Engineer: The binder covers a surface of LolD, the ATP-binding subunit of a bacterial lipoprotein transporter, where exposed hydrophobic side chains lie among polar loops and charged residues.

The target sequence is: MSETIISIQHVSKAVQDVSGTLSILRDIDFTVKAGETVAILGASGSGKSTLLSLMAGLDTPTEGRVMLAGKSLFDMSEDERAAWRGQQLGFVFQNFQLMGHLTALENVMLPLELAGHRDASRLAKDILTQVGLSQRLTHFPKVLSGGEQQRVALARAFVVQPQLLLADEPTGSLDAQTGESIMDLMLSMNQARGTTLILVTHDHKLAQRCHRTLTLQAGQLISQG

The starting design, an 87-residue minibinder, is: MEERRERIRKVYQEALEEKIKEKSKKLKKLLKNYKKLSKKEKKKARALVFSLLLDIGILAAADDDDDKDVVKDFMEEAQEFWEKIKR

The predicted pose of the binder on its target:
Amino acid sequence: MSETIISIQHVSKAVQDVSGTLSILRDIDFTVKAGETVAILGASGSGKSTLLSLMAGLDTPTEGRVMLAGKSLFDMSEDERAAWRGQQLGFVFQNFQLMGHLTALENVMLPLELAGHRDASRLAKDILTQVGLSQRLTHFPKVLSGGEQQRVALARAFVVQPQLLLADEPTGSLDAQTGESIMDLMLSMNQARGTTLILVTHDHKLAQRCHRTLTLQAGQLISQG
Amino acid sequence: MEERRERIRKVYQEALEEKIKEKSKKLKKLLKNYKKLSKKEKKKARALVFSLLLDIGILAAADDDDDKDVVKDFMEEAQEFWEKIKR
Repeated sequence: MSETIISIQHVSKAVQDVSGTLSILRDIDFTVKAGETVAILGASGSGKSTLLSLMAGLDTPTEGRVMLAGKSLFDMSEDERAAWRGQQLGFVFQNFQLMGHLTALENVMLPLELAGHRDASRLAKDILTQVGLSQRLTHFPKVLSGGEQQRVALARAFVVQPQLLLADEPTGSLDAQTGESIMDLMLSMNQARGTTLILVTHDHKLAQRCHRTLTLQAGQLISQG
Repeated sequence: MEERRERIRKVYQEALEEKIKEKSKKLKKLLKNYKKLSKKEKKKARALVFSLLLDIGILAAADDDDDKDVVKDFMEEAQEFWEKIKR
């Protein structure tokens, strides 16, 4: 039986405005099992960014609890959350978010260096080869195509062998054919490693490729499938 | 309705920007004397860099604007950090 890696328990998130309290998330409740692939369908303004921040341990809820790997975010110190993120979390962004002054190799080495690995260069070269970029190691992001940049971003996300991968619109800046190739690669790498995947997207076709779909609208889960 | 959602989005983005500014300020202080930092302080610097990478990615996804001052400030700090750990 798969262990629960994420448990969101009656979570609400609100911020203060001049006119009072603004609710961003309202009574969100769901779990994710280790190794599961889950799509969160949400449009702009649905609260998906806030939910991502909560699942990454970057923010705390106003009400409710967020459990990561069996521990409450409330019970972790910031040092503990930071250690977990650096060792166990991979992230893929719509706009790649590569460091423009670092080569492809250096971008993939960065999370290993941040986690204190001694063998960052070898590990980064290995995974860049796996994503088909062995000939691009010393190139800077500006000379890479969008598909190549996202392959670097995938290598960067997987290089620490994370328990949890968060992907936010990972094909949103790509044409359809390139986006399909990136999704195939991401899901293949995820399956080979047994990583838990949370895919945030507005694209129903991408969501259908996951084990489950959760629909987020106006700060609420309106379906779980 | 649409105006309320847009205001909520902007308030959230401003809050995230403020968190990024606070973390960036802490990182900048640590980087000034990086070679003399304790192992604990270097670990905090590394944690701040990774946390900022994630915050920046989430902010950019919400707004799709890489020209924000906080994004530019972090990119400079990340490059400075990288140069210090290469040695």

Analyst: All structures here are computed, and every effect on binding is a judgment from a model's assessment of the interface, not a measurement. The binder's first helix lies against the target's Leu22, Ile24 and Ser49, its second against Leu58, Phe91 and Leu114, and its third against Met99, His101 and Leu102. Each mutant is compared with the reference, the best design so far, initially the starting one.

Engineer: What happens with lysine in place of the binder's Arg4, leucine in place of Gly57 and glutamine in place of Asp66?

Analyst: The mutant is predicted to bind more weakly. Leu57, on helix 2, rests against the target's Phe93 and Gln97, which glycine only grazed. But positions 4 and 66 lose their faint contacts, and helix 3 loses some with the target's Met99, Glu106 and Leu114. No single mutation can be blamed.

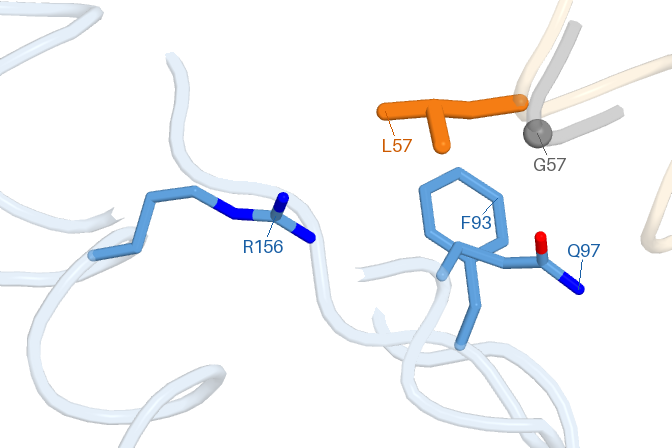
Leucine in place of Gly57 near Phe93, Gln97 and Arg156, with the old residue gray, the new one orange and the target's residues blue. Here and below, any dashes link polar atoms that lie close in one sampled model; some don't hold up in repeat predictions, and the text doesn't count them.

Engineer: And threonine in place of Ile8, alanine in place of Gly57 and glutamate in place of Asp64?

Analyst: It scores below the reference. Ala57 reaches the target's Phe93 and Gln97, while Glu64, in a loop, finds no steady partner. On helix 1, Ile8 touched both Leu22 and Ile24 of the target; the smaller, more polar threonine keeps only Ile24, which may contribute.

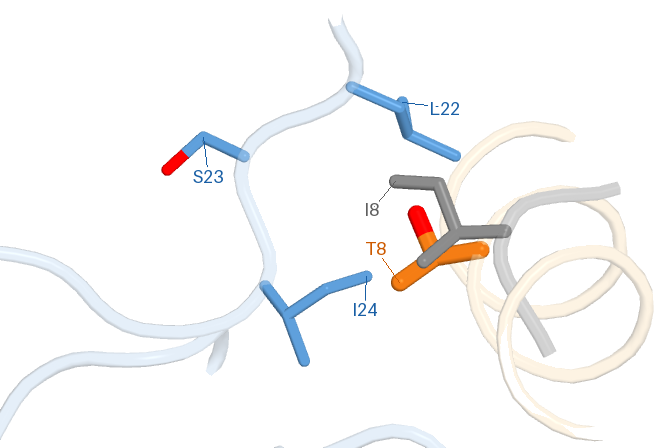
Threonine in place of Ile8, beside the target's Leu22, Ser23 and Ile24.

Engineer: Suppose we put glutamate in place of Lys19, methionine in place of Leu54 and lysine in place of Gln79?

Analyst: The modelled interface deteriorates sharply, and the binder adopts a different pose. Its Lys19 salt bridge to the target's Asp59 is gone, as is its Gln79 hydrogen bond to His101. Met54 trades the target's Leu58 for Phe93 while keeping Phe91. Losing those polar anchors may explain the move.

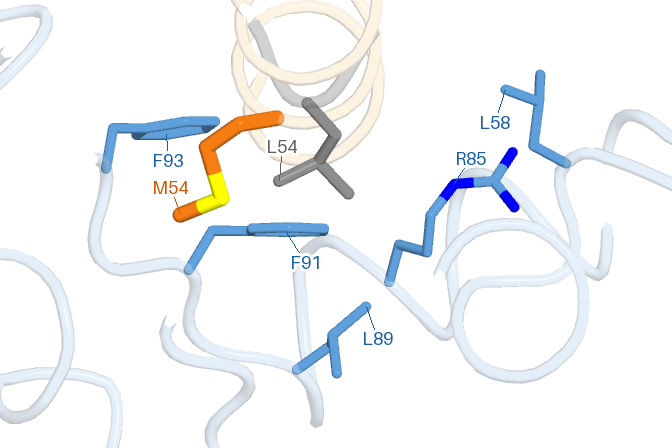
Methionine in place of Leu54, with the target's Leu58, Arg85, Leu89, Phe91 and Phe93.

Engineer: What about aspartate in place of Ser51 and methionine in place of Leu53?

Analyst: This mutant is predicted to bind more tightly and becomes the reference. Both helix 2 positions were scarcely engaged. Asp51 now touches the target's Leu58 and forms a salt bridge with Arg85, despite the like charge of Glu78 nearby. Flexible, unbranched Met53 reaches the target's Met99, Leu110 and Arg156. Either or both could account for the gain.

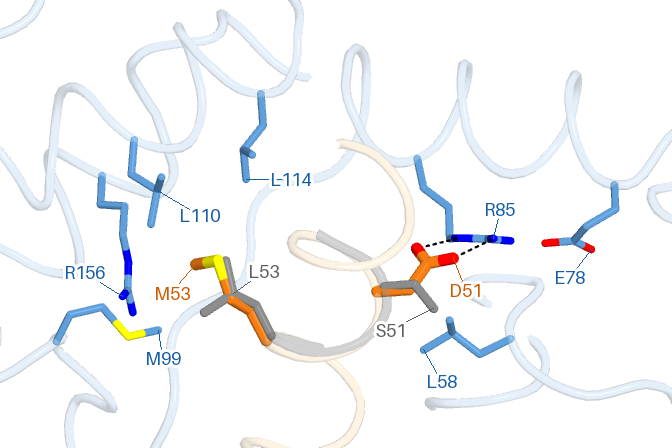
Aspartate in place of Ser51 and methionine in place of Leu53, among the target's Leu58, Arg85, Met99, Leu110 and Arg156.

Engineer: How does it fare with aspartate in place of Lys44, tyrosine in place of Phe50 and glutamate in place of Ala61?

Analyst: It scores below the reference. Tyr50 keeps phenylalanine's contacts and adds a hydrogen bond to the backbone of the target's Leu89. However, Asp44 sits near the target's Asp79, and Glu61 near its Asp168. Repulsion plausibly outweighs the new bonding, and the binder's Arg7 also loses its salt bridge to Asp17.

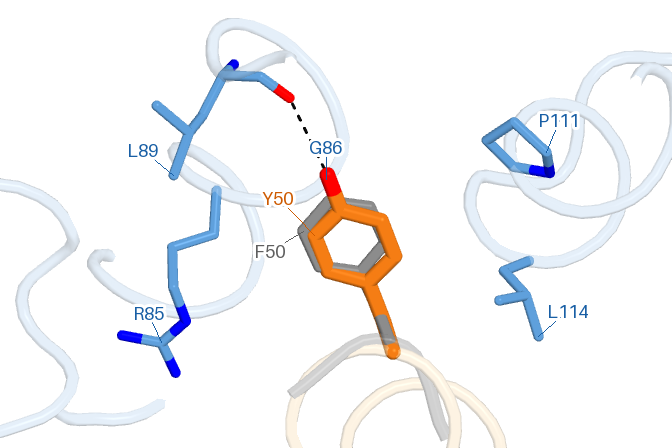
Tyrosine in place of Phe50, near the target's Arg85, Gly86, Leu89 and Leu114.

Engineer: Consider valine in place of Lys23 and glutamate in place of Gln79.

Analyst: Predicted binding is weaker. Glu79, on helix 3, extends glutamine's His101 contact to the target's Met99 and hydrogen-bonds to the Gly100 backbone. But Val23 loses lysine's light touch on the target's Leu58, and the binder's Ile8 and Val11 lose contacts around Leu22 and Ile24. The cost may lie in helix 1.

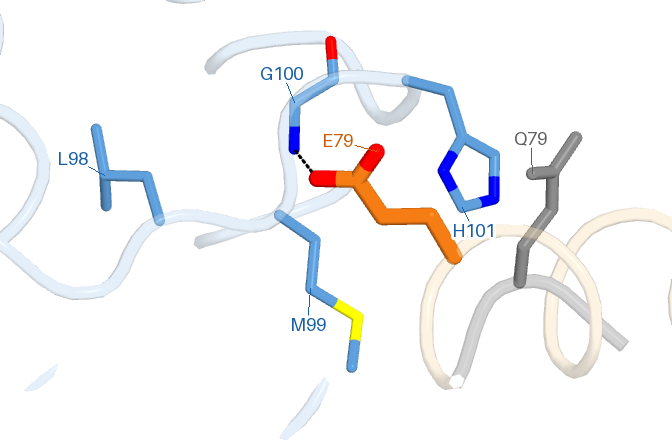
Glutamate in place of Gln79, at the target's loop from Leu98 to His101.

Engineer: What follows from valine in place of Arg46, isoleucine in place of Met53 and glutamate in place of Ala62?

Analyst: The mutant scores far below the reference. Val46 still touches the target's Leu114 but cannot make arginine's hydrogen bond to its backbone. Branched Ile53 keeps Met99 and loses Leu110 and Arg156. Glu62 gains a hydrogen bond to the target's Ser49, apparently too little compensation for the shorter reach of helix 2.

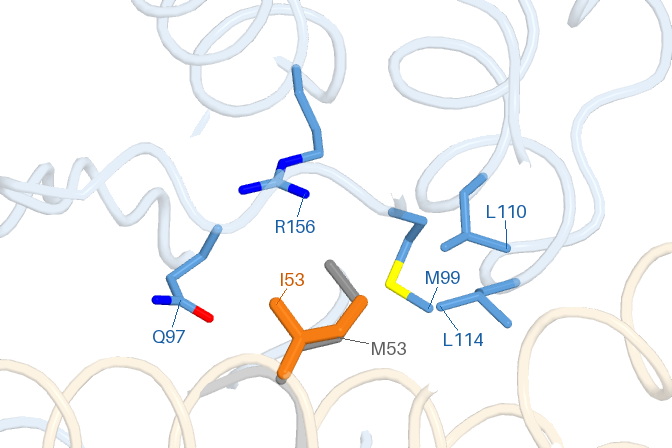
Isoleucine in place of Met53, with the target's Met99, Leu110, Leu114 and Arg156.

Engineer: And isoleucine in place of Ala15, with alanine in place of Gly57?

Analyst: The modelled interface improves, so both carry forward. Ile15 reaches the target's Val15 from a previously idle position on helix 1. Ala57 sets a methyl group against the target's Phe91, Phe93 and Gln97, and alanine generally stabilizes helices better than glycine. It also appeared in a lower-scoring mutant, so the accompanying mutations evidently matter.

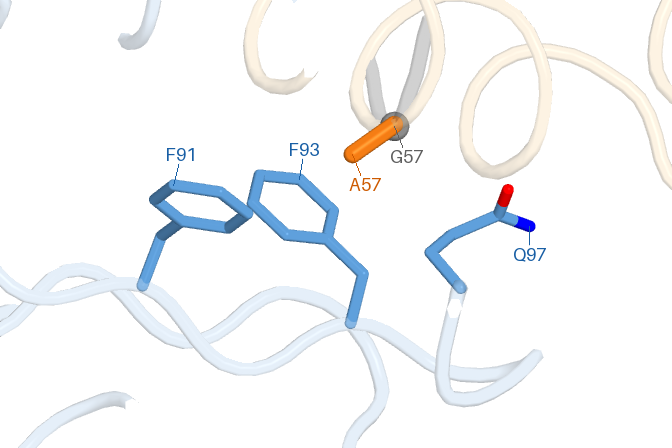
Alanine in place of Gly57, facing the target's Phe91, Phe93 and Gln97.

Engineer: What of isoleucine in place of Val49, leucine in place of Ala78 and glutamate in place of Gln79?

Analyst: Binding is predicted to be tighter, making this the reference. Ile49 keeps valine's contact with the target's Leu114, and Leu78 settles against Met99, which alanine only brushed. Glu79 retains glutamine's hydrogen bonds to the Gly100 and His101 backbone and adds one to the His101 side chain. Fuller hydrophobic packing may help, but the credit cannot be divided.

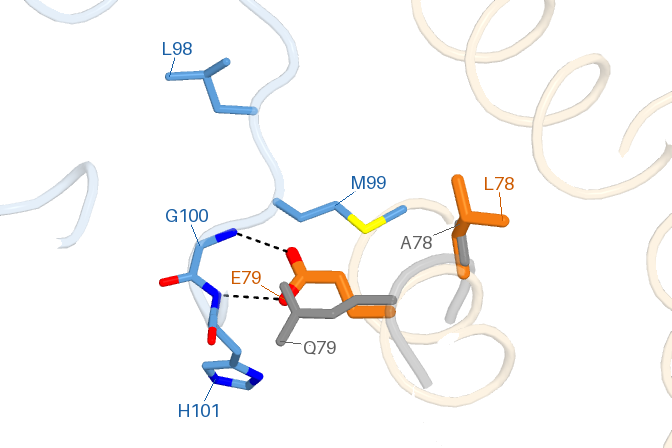
Leucine in place of Ala78 and glutamate in place of Gln79, beside the target's Met99, Gly100 and His101.

Engineer: How about lysine in place of Glu79 and isoleucine in place of Trp82?

Analyst: The modelled interface deteriorates. Lys79 still touches the target's His101, but its charged amine cannot accept hydrogen bonds, and those to the loop vanish. Tryptophan's broad ring spanned the target's Leu102, Leu110, Glu113 and Leu114, whereas isoleucine reaches only Leu102. Both losses probably loosen helix 3.

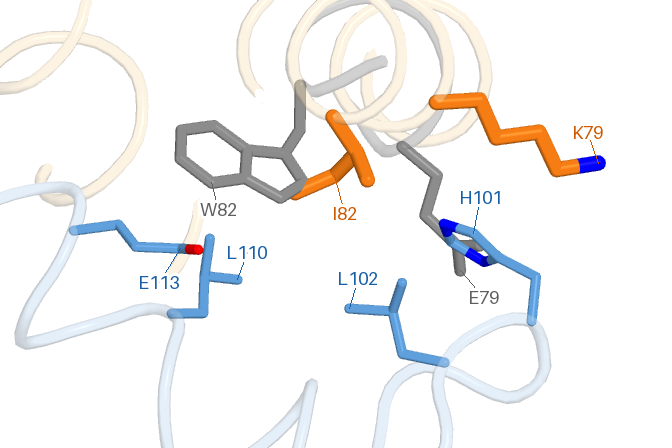
Lysine in place of Glu79 and isoleucine in place of Trp82 near the target's His101, Leu102, Leu110 and Glu113, with the old binder overlaid on the new pose.

Engineer: What if we have glycine in place of Val11 and arginine in place of Lys26?

Analyst: It scores level with the reference, which stays. Gly11 gives up most of valine's contact with the target's Asp17 and Leu22, and Arg26 merely grazes Glu78. The binder's Tyr12 picks up contacts with the target's Ile24, Ser53 and Asp59, perhaps compensating.

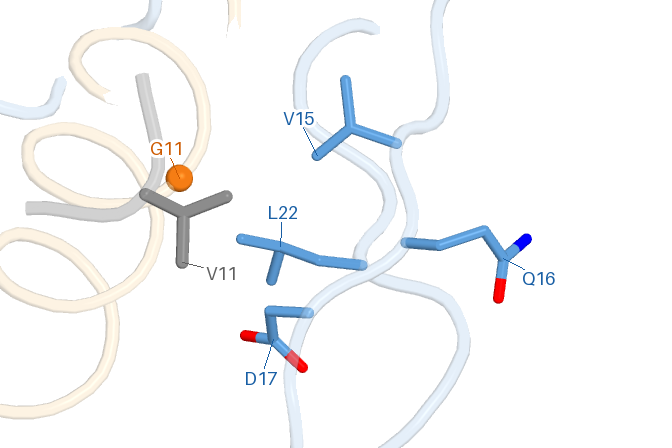
Glycine in place of Val11, near the target's Val15, Asp17 and Leu22.

Engineer: Take threonine in place of Asp55 and leucine in place of Ala61.

Analyst: Predicted binding is essentially unchanged. Position 55 remains at the fringe of the target's Leu58. Leu61 contacts the target's Ser49, Leu52 and Asp168 instead of Phe93, while the binder's Asp51 and Ala57 each lose a partner. It looks like an even exchange, and neither mutation is kept.

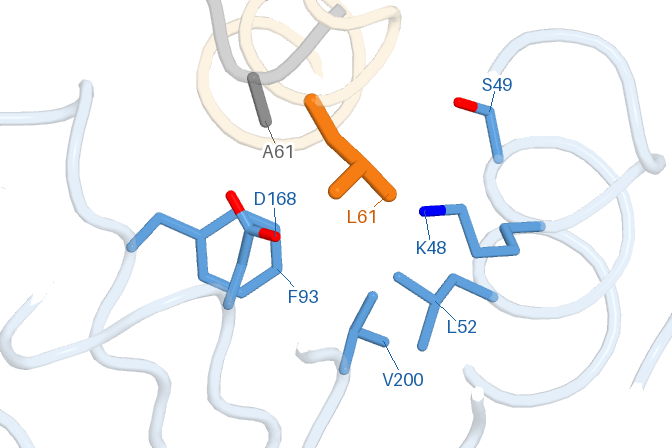
Leucine in place of Ala61, among the target's Ser49, Leu52, Phe93 and Asp168.

Engineer: And arginine in place of Glu22, methionine in place of Ala62 and aspartate in place of Glu83?

Analyst: The modelled interface holds steady, and the reference stands. Arg22 and Asp83 have no lasting target contact, and Met62, in a loop, only skims the target's Ser44 and Ser49. These positions seem too peripheral to matter much here.

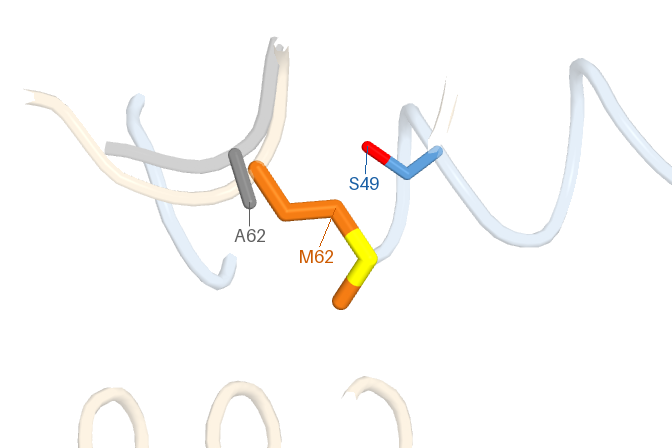
Methionine in place of Ala62, near the target's Ser49.

Engineer: What happens with tryptophan in place of Asp51, serine in place of Leu54 and tyrosine in place of Trp82?

Analyst: The mutant is predicted to bind much more weakly. Trp51 touches the target's Arg85 but forfeits the salt bridge. Small, polar Ser54 loses Phe93, and the binder's Met53 and Ala57 lose Phe91. Tyr82 preserves most of tryptophan's contacts and hydrogen-bonds to the target's Glu113, so the damage more likely comes from helix 2.

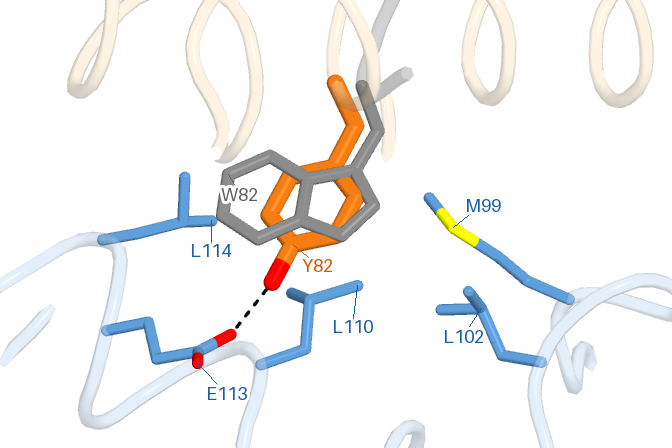
Tyrosine in place of Trp82, with the target's Leu102, Leu110, Glu113 and Leu114.

Engineer: Suppose there is glutamate in place of Arg5 and aspartate in place of Glu83?

Analyst: It scores about the same, so neither is kept. Position 5 touches the target's Gly45 with either charge. Asp83 gains a hydrogen bond to the target's His101 as the binder's Glu79 loses one to that residue's backbone, which may cancel out.

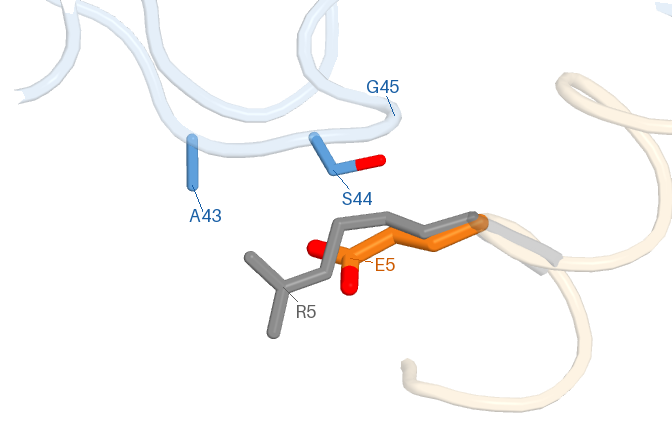
Glutamate in place of Arg5, beside the target's Ala43, Ser44 and Gly45.

Engineer: What about glutamine in place of Ile8 and threonine in place of Asp55?

Analyst: Predicted binding hardly moves, and the reference remains. Gln8 keeps the target's Leu22 and exchanges Ile24 for a hydrogen bond to the Ser23 backbone, while Thr55 stays marginal. Position 8 can therefore be polar; glutamine's length may let it make up for lost packing where threonine did not.

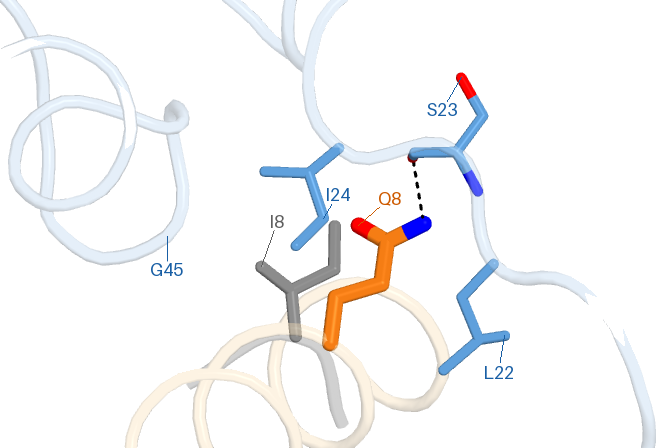
Glutamine in place of Ile8, near the target's Leu22, Ser23 and Ile24.

Engineer: And glycine in place of Ala57, with glutamine in place of Glu79?

Analyst: It scores on a par with the reference, which is retained. Gly57 loses the target's Phe91 and only grazes Phe93 and Gln97. Gln79 keeps the backbone hydrogen bonds but not the one to the His101 side chain. Undoing both costs nothing evident, suggesting that the earlier gains owe more to their partners: Ile15, and Ile49 or Leu78.

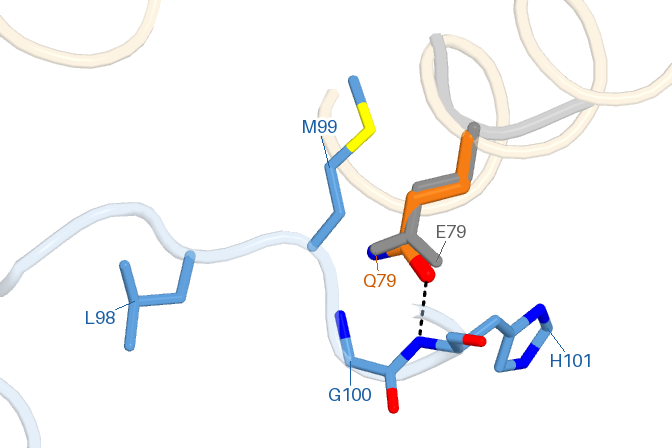
Glutamine in place of Glu79, at the target's Met99, Gly100 and His101.

Engineer: Which design comes out best overall?

Analyst: The one carrying Ile15, Ile49, Asp51, Met53, Ala57, Leu78 and Glu79. It scores far above the starting design, with a confidently modelled interface.

Its sequence is: MEERRERIRKVYQEILEEKIKEKSKKLKKLLKNYKKLSKKEKKKARALIFDLMLDIAILAAADDDDDKDVVKDFMEELEEFWEKIKR

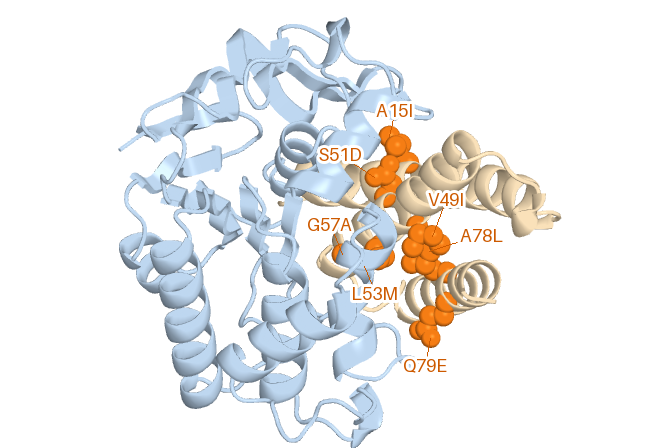
The whole final complex, with the target pale blue, the binder pale orange and the side chains that differ from the start as orange spheres.

Engineer: So what does this target want from a binder?

Analyst: The predictions favor a hydrophobic center on helix 2, with Phe50, a long, flexible Met53 and Leu54 covering the target's Phe91 and nearby leucines. Beside it, they favor Arg46 bonding to the target's Leu114 backbone and an acid at 51 facing Arg85. Helix 3 does best with leucine at 78 against the target's Met99, glutamate or glutamine at 79 for the Gly100 and His101 backbone, and a large aromatic at 82. On helix 1, the best design sets Tyr12 by the target's Ser49 and Ser53, Ile15 against Val15, and Lys19 opposite Asp59.

Binder positions 5, 11, 55 and 83 look tolerant. The predictions argue against acids facing the target's Asp59, Asp79 or Asp168, lysine at 79, and shorter side chains at 46, 53, 54 or 82, though each of those warnings is inferred from mutations made in combination.